Sequential replacements in a nanobody modelled against the FixH family protein from Microvirga

The target is the FixH family protein from Microvirga, which may be shown here as a single domain of the full protein.

Target sequence: MPDRSTLPAWVPPSWAQAKARFGLTSAGTLPPVSTAELKDHAFELIRDEVKQGEAMVDVRLVDRRSGTSVPDAVVFARRIDMAPDGMPTMTAPIEPMPSPEPGIYRFKTNLAMEGGWQLSLAAKVQGEIGTVQNRLVLKAVP

Starting nanobody sequence, numbered sequentially along the chain shown: EVQLVESGGGLVQAGGSLRLSCVASGINIGDRWMAWYRQPPGNERDWVATIEGSTAIYADSVKGRFTVSRDNAKNTLYLQMNSLEPEDTATYYCWDFDGWIWGQGTLVTVSS

Here is the predicted structure of the unmutated complex.
């Protein structure tokens, strides 16, 4: 929930950055800025464990108002890395693949190490203002 | 720390052009997903364009009129806006997707 004083650079799940910003209130105040996040929509992993190595990762985009899957979103940024295991610079290739069914978004990756991986996605939903911005955690297993 | 500073906004006539800049510090923009968003007066912030490597993706409303680019030597992201319309009036923000960091914005006003 943004306060009137919240900076426009606020980005969800960067709690450490938010705390640092609040500590500077006496030096100056910036106007609050709405986030770009489309709160009614979220990606959900179909499966949160995948085999290490070459893998397909499927996510469903859900409209939480209706509980239905949302086709035809434009995924305009994607990243997968090992931030959950403290190695955020350990990235893997991640490429979109043909959707197996409407509302599911498939990605091909090659997870070089077993352990925790974070899938970051940003997407535009047709007819909505704002974007879906999610970070999802999955595990690469042997 | 990571900072993104937008500039180049201003008042421009419909049909005109404007180039926005986003100067980054604390990161190297050349290996990251970078985006432009805009917030029209009284509305929420919405996506305009994304660039990664040499590939750019645009919102339908700006395709063919806006071009995102970057100059890695200057660590600067650009948005070239041509054929501007009053509906393009907004505060424009750059966004570092990899770091989840926003700039503070630059205002563009397109008058008819």
């Amino acid at each position: 929930m943004p306060d009137r004083s919240t900076l426009p650079a606020w980005v969800p799940p960067s709690w450490a950055q938010a705390k640092a910003r609040f500590g500077l209130t006496s030096a100056g105040t910036l106007p609050p800025v709405s986030t770009a996040e489309l709160k009614d929509h979220a990606f959900e992993l179909i499966r949160d464990e995948v085999k290490q190595g070459e893998a397909m990762v499927d996510v469903r985009l859900v409209d939480r108002r209706s509980g239905t899957s949302v086709p035809d979103a434009v995924v305009f940024a994607r990243r997968i890395d090992m931030a959950p295991d403290g190695m955020p610079t350990m990235t893997a290739p991640i490429e979109p693949m043909p959707s197996p069914e409407p509302g599911i978004y498939r990605f091909k990756t090659n997870l070089a190490m077993e352990g925790g991986w974070q899938l970051s996605l940003a997407a535009k939903v047709q007819g909505e203002i704002g974007t879906v911005q999610n970070r999802l955690v999955l595990k690469a297993v042997p | 720390e990571v900072q993104l500073v937008e500039s180049g906004g201003g008042l421009v006539q419909a049909g005109g052009s404007l180039r926005l800049s986003c100067v980054a510090s604390g990161i190297n923009i050349g290996d990251r997903w970078m985006a432009w968003y805009r917030q029209p007066p009284g509305n929420e912030r919405d996506w305009v364009a994304t660039i990664e490597g040499s590939t750019a993706i645009y919102a339908d409303s700006v395709k063919g009129r806006f071009t995102v680019s970057r100059d890695n030597a200057k660590n600067t992201l650009y948005l070239q806006m041509n054929s501007l319309e009053p509906e393009d009036t907004a505060t424009y923000y750059c966004w570092d997707f990899d770091g989840w960091i926003w700039g503070q914005g630059t205002l563009v006003t397109v008058s008819s």

Every complex structure described here is a computed model, and every verdict on binding is inferred from those models; nothing has been measured.

The first variant carries two replacements, Trp33Ile in CDR1 and Asp98Glu in CDR3. In the starting nanobody, Trp33 lies against target Phe76, Ala77 and Arg78 and hydrogen-bonds to the backbone of Arg78, while Asp98 forms a salt bridge with target Arg79. The double replacement is predicted to be beneficial, and both changes are carried forward into the parent sequence. The modelled pose shifts. Ile33 now makes only light contact with target Ala77 and Arg78, and the hydrogen bond from binder Tyr37 to target Gln133 disappears. Glu98 keeps the salt bridge with Arg79, rests against that residue, and adds a hydrogen bond from its own backbone to target Arg135. The longer acidic side chain probably suits the basic Arg79, but the two edits are not separated, so neither can be credited alone.

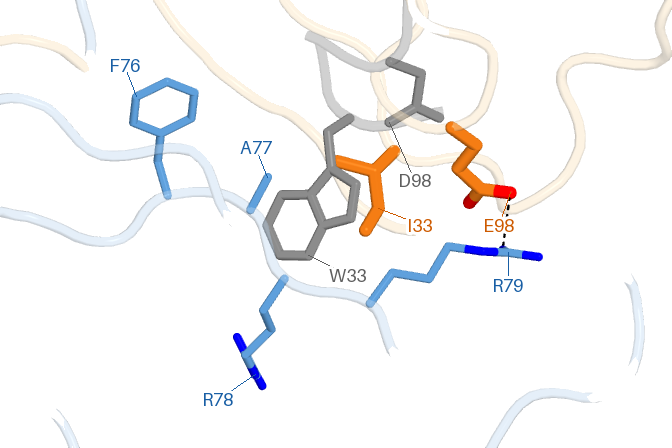
Trp33Ile and Asp98Glu beside target Phe76, Ala77, Arg78 and Arg79, with old side chains in gray, new ones in orange and the target's residues in blue. Only one of the repeated predictions is pictured each time, with dashes for its possible hydrogen bonds; a bond that most other predictions lack is treated as absent in the text.

The next variant combines Thr50Trp in CDR2 with Trp100Lys in CDR3. In the parent sequence, Thr50 sits against target Phe76, and Trp100 covers target Gln133 and Arg135. Predicted affinity falls steeply, and the parent sequence is unchanged. The model offers no dependable placement for either new side chain, so no new contacts can be described. Lysine puts a positive charge where tryptophan had faced Arg135, a likely source of repulsion, though the much larger residue at position 50 may be just as much to blame.

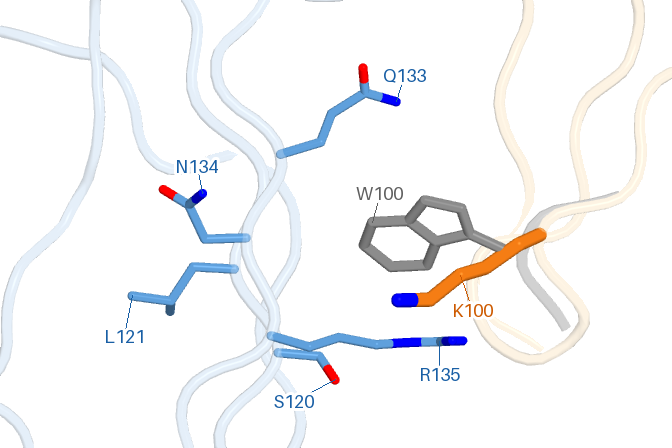
Trp100Lys laid onto the earlier design's pose, with target Ser120, Leu121, Gln133, Asn134 and Arg135.

Ile57Val in CDR2 and Trp95Arg in CDR3 are then made together. Ile57 contacts target Phe76, a greasy aromatic residue, and Trp95 packs against target Ala122 and Gln133. This variant is a far poorer predicted binder, and neither replacement is kept. Its binding mode is not reliably resolved, which leaves the new contacts unknown. Ile57Val is a modest trim of one hydrophobic side chain, whereas Trp95Arg exchanges a broad aromatic surface for a charged one. The latter looks the more disruptive on chemical grounds, but the pair does not prove it.

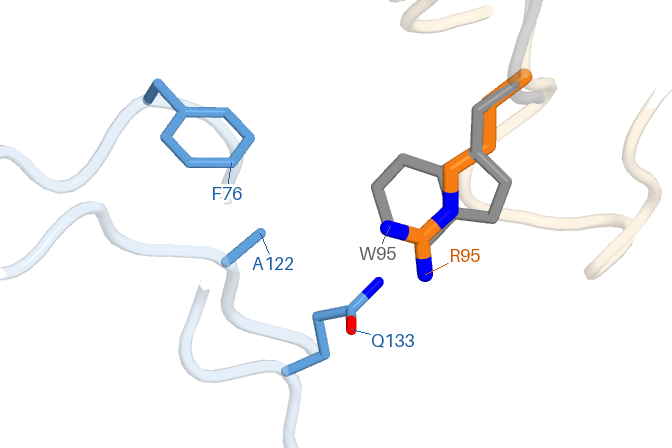
Trp95Arg laid onto the earlier design's pose, with target Phe76, Ala122 and Gln133.

Thr50Tyr is a single replacement in CDR2, at the position where the parent's threonine meets target Phe76. An aromatic residue could in principle stack on that phenylalanine. The replacement is instead predicted to destabilize the complex severely, and threonine stays. No trustworthy pose emerges for Tyr50. Because nothing else changes, the effect belongs to this position: the likely explanation is that the space beside Phe76 does not accommodate so large a side chain.

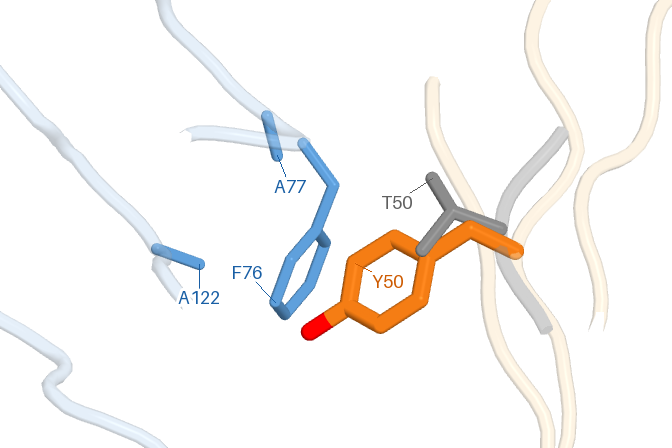
Thr50Tyr with target Phe76, Ala77 and Ala122.

Another single replacement, Ile33Pro, returns to CDR1. Ile33 in the parent sequence makes only slight contact with target Ala77 and Arg78, so little direct contact is at stake. Even so, the variant is predicted to be strongly deleterious, and isoleucine is retained. The model gives no firm position for Pro33. Lost contact seems too small to account for the drop; proline's rigid ring, which restricts the backbone, may disturb the shape of the loop.

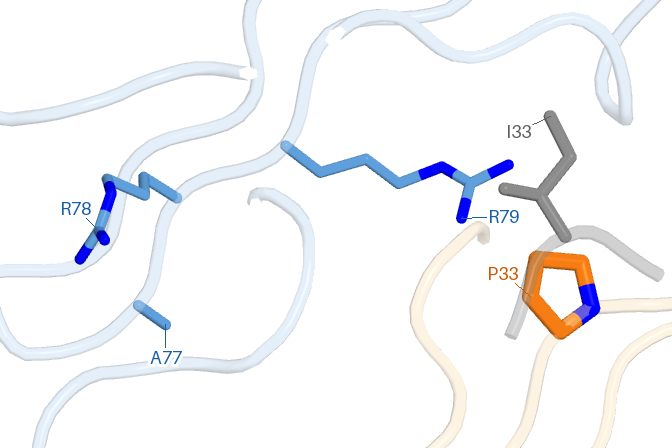
Ile33Pro with target Ala77, Arg78 and Arg79.

The following variant pairs Ile57Val in CDR2 with Gly99Pro in CDR3. Ile57 rests on target Phe76, and Gly99 just grazes target Arg135. Computed binding is much poorer than for the parent sequence, which therefore stands. Neither new residue can be placed with confidence. Replacing glycine, the most flexible residue, with proline, the most constrained, may well upset CDR3, but the shortened side chain at position 57 was changed at the same time and cannot be cleared.

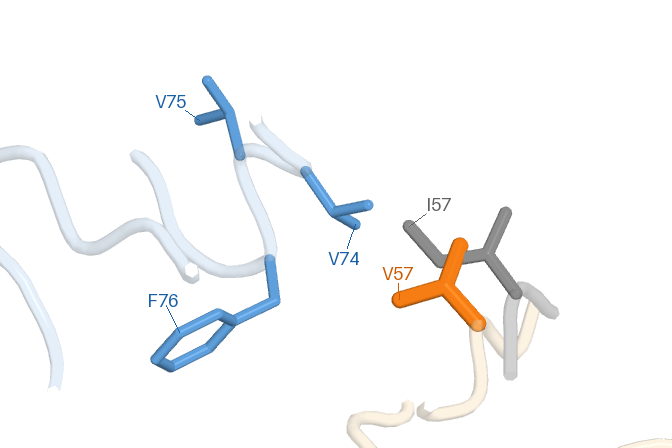
Ile57Val with target Val74, Val75 and Phe76.

Ser54Thr in CDR2 and Gly99Asp in CDR3 come next. Ser54 has no lasting contact with the target, and Gly99 again only brushes target Arg135. The pair is predicted to stabilize the complex, and both replacements join the parent sequence. Thr54 still has no steady partner on the target, and Asp99 touches Arg135 as lightly as glycine did. The pose shifts, however, and binder Trp100 now also packs on target Asn134. An acidic residue near the basic Arg135 is a plausible advantage, although no salt bridge appears in the model, and the contacts alone do not explain the gain or divide it between the two edits.

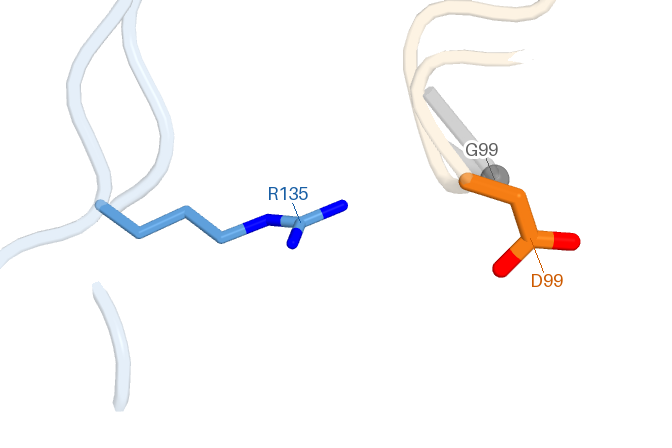
Gly99Asp beside target Arg135, with the old binder laid onto the new pose.

Two CDR3 residues change together in the variant Trp95Gly plus Phe97Leu. Trp95 packs on target Ala122 and Gln133. Phe97 has a wider reach, contacting target Ala77, Arg78, Ser120, Leu121 and Ala122. With both aromatics gone, the variant is a far poorer predicted binder, and the parent sequence is kept. The modelled complex adopts a different pose, in which Gly95 has no steady contact and Leu97 lies against target Trp10 instead of its former neighbours. The loss of two large aromatic surfaces probably removes much of what holds CDR3 in its original place, but their separate shares remain unknown.

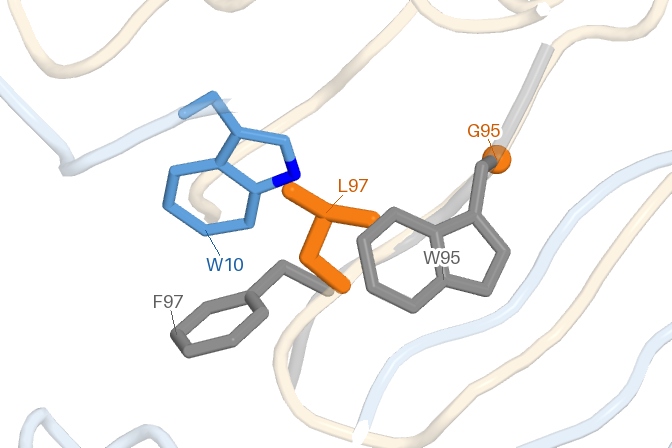
Trp95Gly and Phe97Leu near target Trp10, with the old binder laid onto the new pose.

In the next variant, Thr50Tyr is combined with Phe97Tyr. Thr50 contacts target Phe76, and Phe97 packs across target Ala77, Arg78, Ser120, Leu121 and Ala122. The combination is predicted to be highly deleterious and is not carried forward. No reliable arrangement is found for either tyrosine. Since Thr50Tyr was already severely damaging by itself in an earlier parent, it may be enough to explain the result. The added hydroxyl at position 97 therefore cannot be judged from this pair.

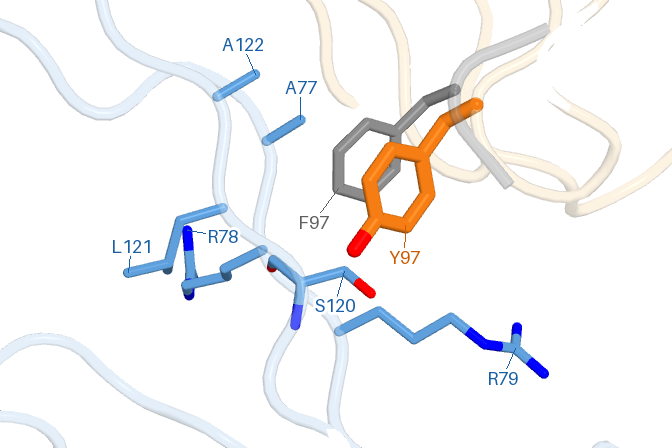
Phe97Tyr laid onto the earlier design's pose, with target Ala77, Arg78, Arg79, Ser120, Leu121 and Ala122.

Glu98Asn is a lone replacement in CDR3. Glu98 packs on target Arg79, forms a salt bridge with it, and hydrogen-bonds through its own backbone to target Arg135. Asparagine is shorter and uncharged. Predicted affinity rises, and Asn98 enters the parent sequence. The salt bridge and the packing on Arg79 are gone, while the backbone hydrogen bond to Arg135 remains. The pose shifts, and the side chain of binder Arg45 gains a hydrogen bond to the backbone of target Ser34. That new contact may help offset the lost charge pairing, but the listed contacts do not fully account for an improvement.

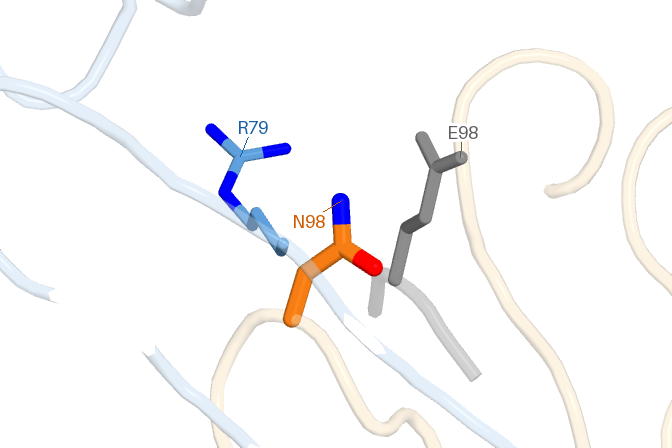
Glu98Asn beside target Arg79.

Ile57Ser in CDR2 is then joined to Phe97Leu in CDR3. The parent's Ile57 lies on target Phe76, and its Phe97 spans target Ala77, Arg78, Ser120, Leu121 and Ala122. The double variant is predicted to destabilize the complex greatly, so both parent residues remain. Where the new side chains would sit is left uncertain by the model. Serine is small and polar, a poor match for Phe76, and leucine lacks the aromatic ring of phenylalanine. Either change could weaken hydrophobic packing, and the pair does not tell them apart.

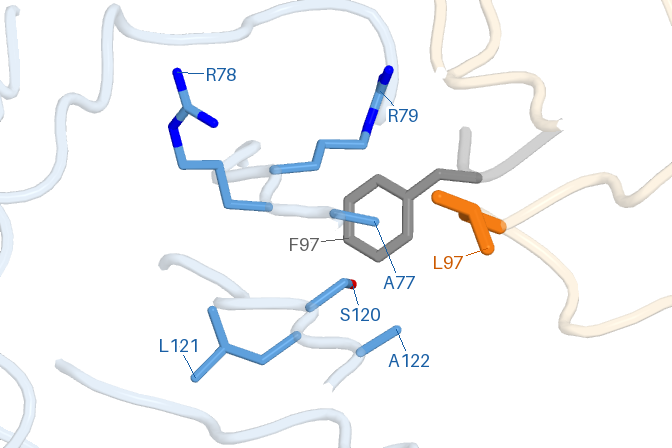
Phe97Leu with target Ala77, Arg78, Arg79, Ser120, Leu121 and Ala122.

Phe97Leu appears next with Asp99Glu, also in CDR3. Phe97 makes the same broad contact with target Ala77, Arg78, Ser120, Leu121 and Ala122, and Asp99 lightly touches target Arg135. Computed binding drops sharply relative to the parent sequence, which is left as it was. The model does not support a definite pose for either residue. Glutamate keeps the negative charge of aspartate and adds length, so the loss of the aromatic ring at position 97 is the more obvious suspect, without being proven.

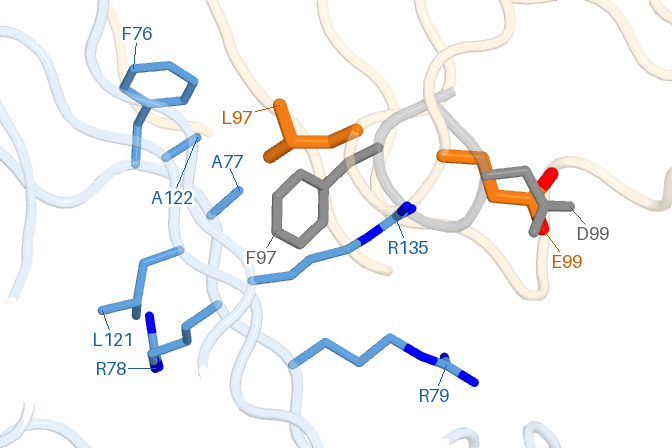
Phe97Leu and Asp99Glu laid onto the earlier design's pose, with target Phe76, Ala77, Arg78, Arg79, Leu121, Ala122 and Arg135.

A further variant contains Thr50Ser in CDR2 and Phe97Met in CDR3. Thr50 touches target Phe76; Phe97 packs on target Ala77, Arg78, Ser120, Leu121 and Ala122. The outcome is a far poorer predicted binder, and the parent sequence persists. Neither Ser50 nor Met97 has a dependable modelled position. Serine removes only a methyl group, while methionine is hydrophobic but flexible and not aromatic. Reduced packing is a reasonable inference, with its origin unresolved between the two sites.

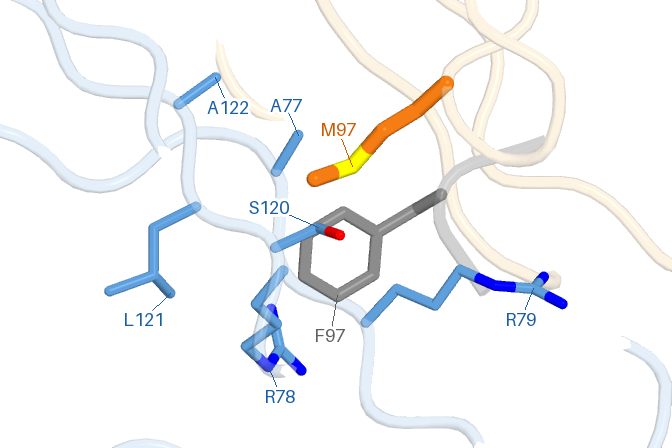
Phe97Met with target Ala77, Arg78, Arg79, Ser120, Leu121 and Ala122.

Ile33Glu in CDR1 is tested alongside Ile57Met in CDR2. Ile33 has its slight contact with target Ala77 and Arg78, and Ile57 packs on target Phe76. The pair is predicted to be severely deleterious, and both isoleucines stay. The complex is not modelled with enough certainty to assign new contacts. A glutamate might have been expected to welcome nearby Arg78, yet any such attraction does not rescue the variant. Placing a charge where a hydrophobic residue sat may be costly, but the change at position 57 prevents a firm assignment.

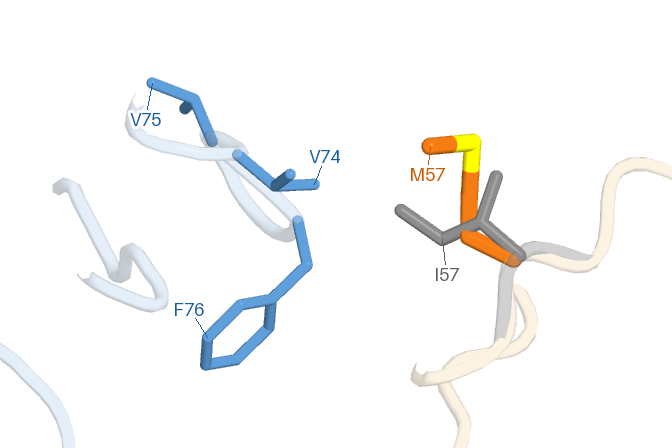
Ile57Met laid onto the earlier design's pose, with target Val74, Val75 and Phe76.

Arg32His in CDR1 is combined with Asn98Asp in CDR3. Arg32 has no steady contact with the target, and Asn98 hydrogen-bonds through its backbone to target Arg135. This variant is a poorer predicted binder, by a clear margin but without the collapse seen in many others, and the parent sequence is retained. His32 still lacks a steady contact. Asp98 packs on target Arg79 and forms a salt bridge with it, but its backbone bond to Arg135 is lost. In the shifted pose, Phe97 also reaches Arg79 and Trp100 reaches Ser120, while the hydrogen bonds from binder Gln39 and Arg45 to target Ser34 vanish. The lost hydrogen bonds may outweigh the regained salt bridge; the share due to Arg32His is unknown.

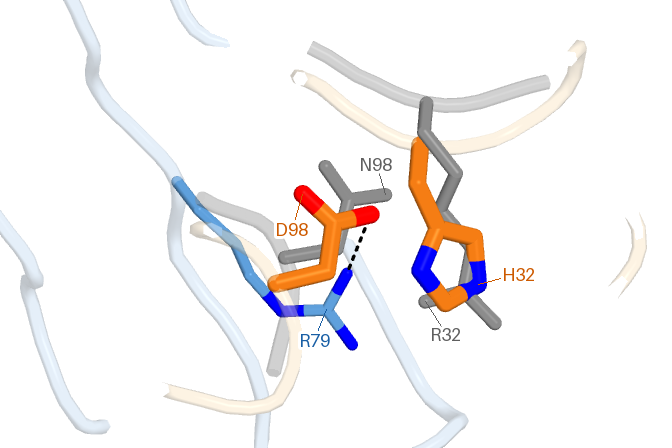
Arg32His and Asn98Asp near target Arg79.

The variant with Thr50Asn and Phe97Tyr again alters CDR2 and CDR3 at once. Thr50 sits on target Phe76, and Phe97 covers target Ala77, Arg78, Ser120, Leu121 and Ala122. Predicted affinity falls by a large amount, and neither replacement is adopted. Neither new side chain is confidently placed. Both edits add polarity beside largely hydrophobic neighbours, a likely handicap, though which one matters more cannot be read from the pair.

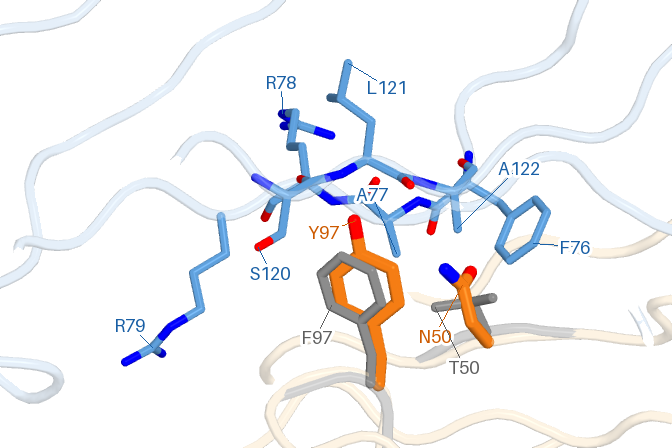
Thr50Asn and Phe97Tyr laid onto the earlier design's pose, with target Phe76, Ala77, Arg78, Arg79, Ser120, Leu121 and Ala122.

The best design overall is the parent sequence established by Glu98Asn. It differs from the starting nanobody by Trp33Ile, Ser54Thr, Asp98Asn and Gly99Asp, and is a far better predicted binder than that start.

Best design sequence: EVQLVESGGGLVQAGGSLRLSCVASGINIGDRIMAWYRQPPGNERDWVATIEGTTAIYADSVKGRFTVSRDNAKNTLYLQMNSLEPEDTATYYCWDFNDWIWGQGTLVTVSS

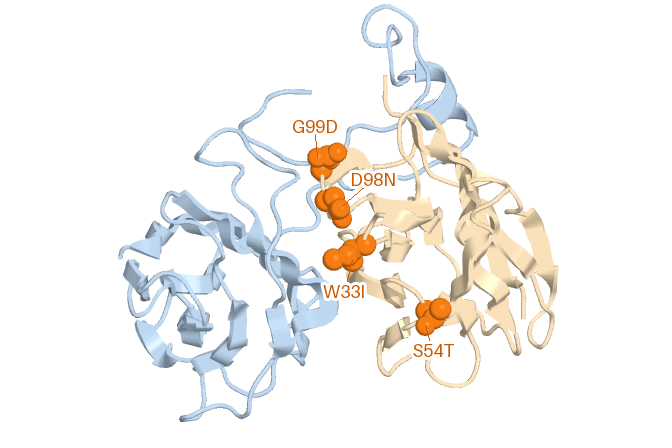
The whole final complex, with the target in pale blue, the binder in pale orange and the side chains that differ from the start as orange spheres.

Taken together, the predictions favor a nanobody that keeps a hydrophobic and aromatic core against this target. Binder Phe97 is central in the model, packing on target Ala77, Arg78, Ser120, Leu121 and Ala122. Leucine, methionine and tyrosine all accompany large predicted losses there, but always with a second edit, so the preference for phenylalanine is likely rather than isolated. Trp95, against target Ala122 and Gln133, and Trp100, against Gln133, Asn134 and Arg135, also appear to call for broad aromatic side chains. Arginine or glycine at 95 and lysine at 100 fare badly, again only in pairs.

Around target Phe76, the predictions favor compact Thr50 and hydrophobic Ile57. Tyrosine at position 50 is the clearest thing to avoid, since it fails alone; tryptophan, serine and asparagine there fail only in combination. Valine, serine and methionine at 57 also fail only in company. At position 33, isoleucine is preferred to proline, while glutamate looks unfavorable but was not tested alone.

Near the target's arginines, more charge is not automatically better. Asn98 is predicted to be better than Glu98 even without the salt bridge to Arg79, and the return to aspartate, made together with Arg32His, is unfavorable. Asp99 belongs to a beneficial pair and sits near Arg135, but its own contribution is unproven. The framework adds polar anchors that were never varied: Asp46 pairs with target Lys124, while Gln39, Glu44 and Arg45 hydrogen-bond to Ser34, and Tyr37 to Thr131 and Gln133. The models favor preserving these contacts while keeping the aromatic CDR3 surface intact.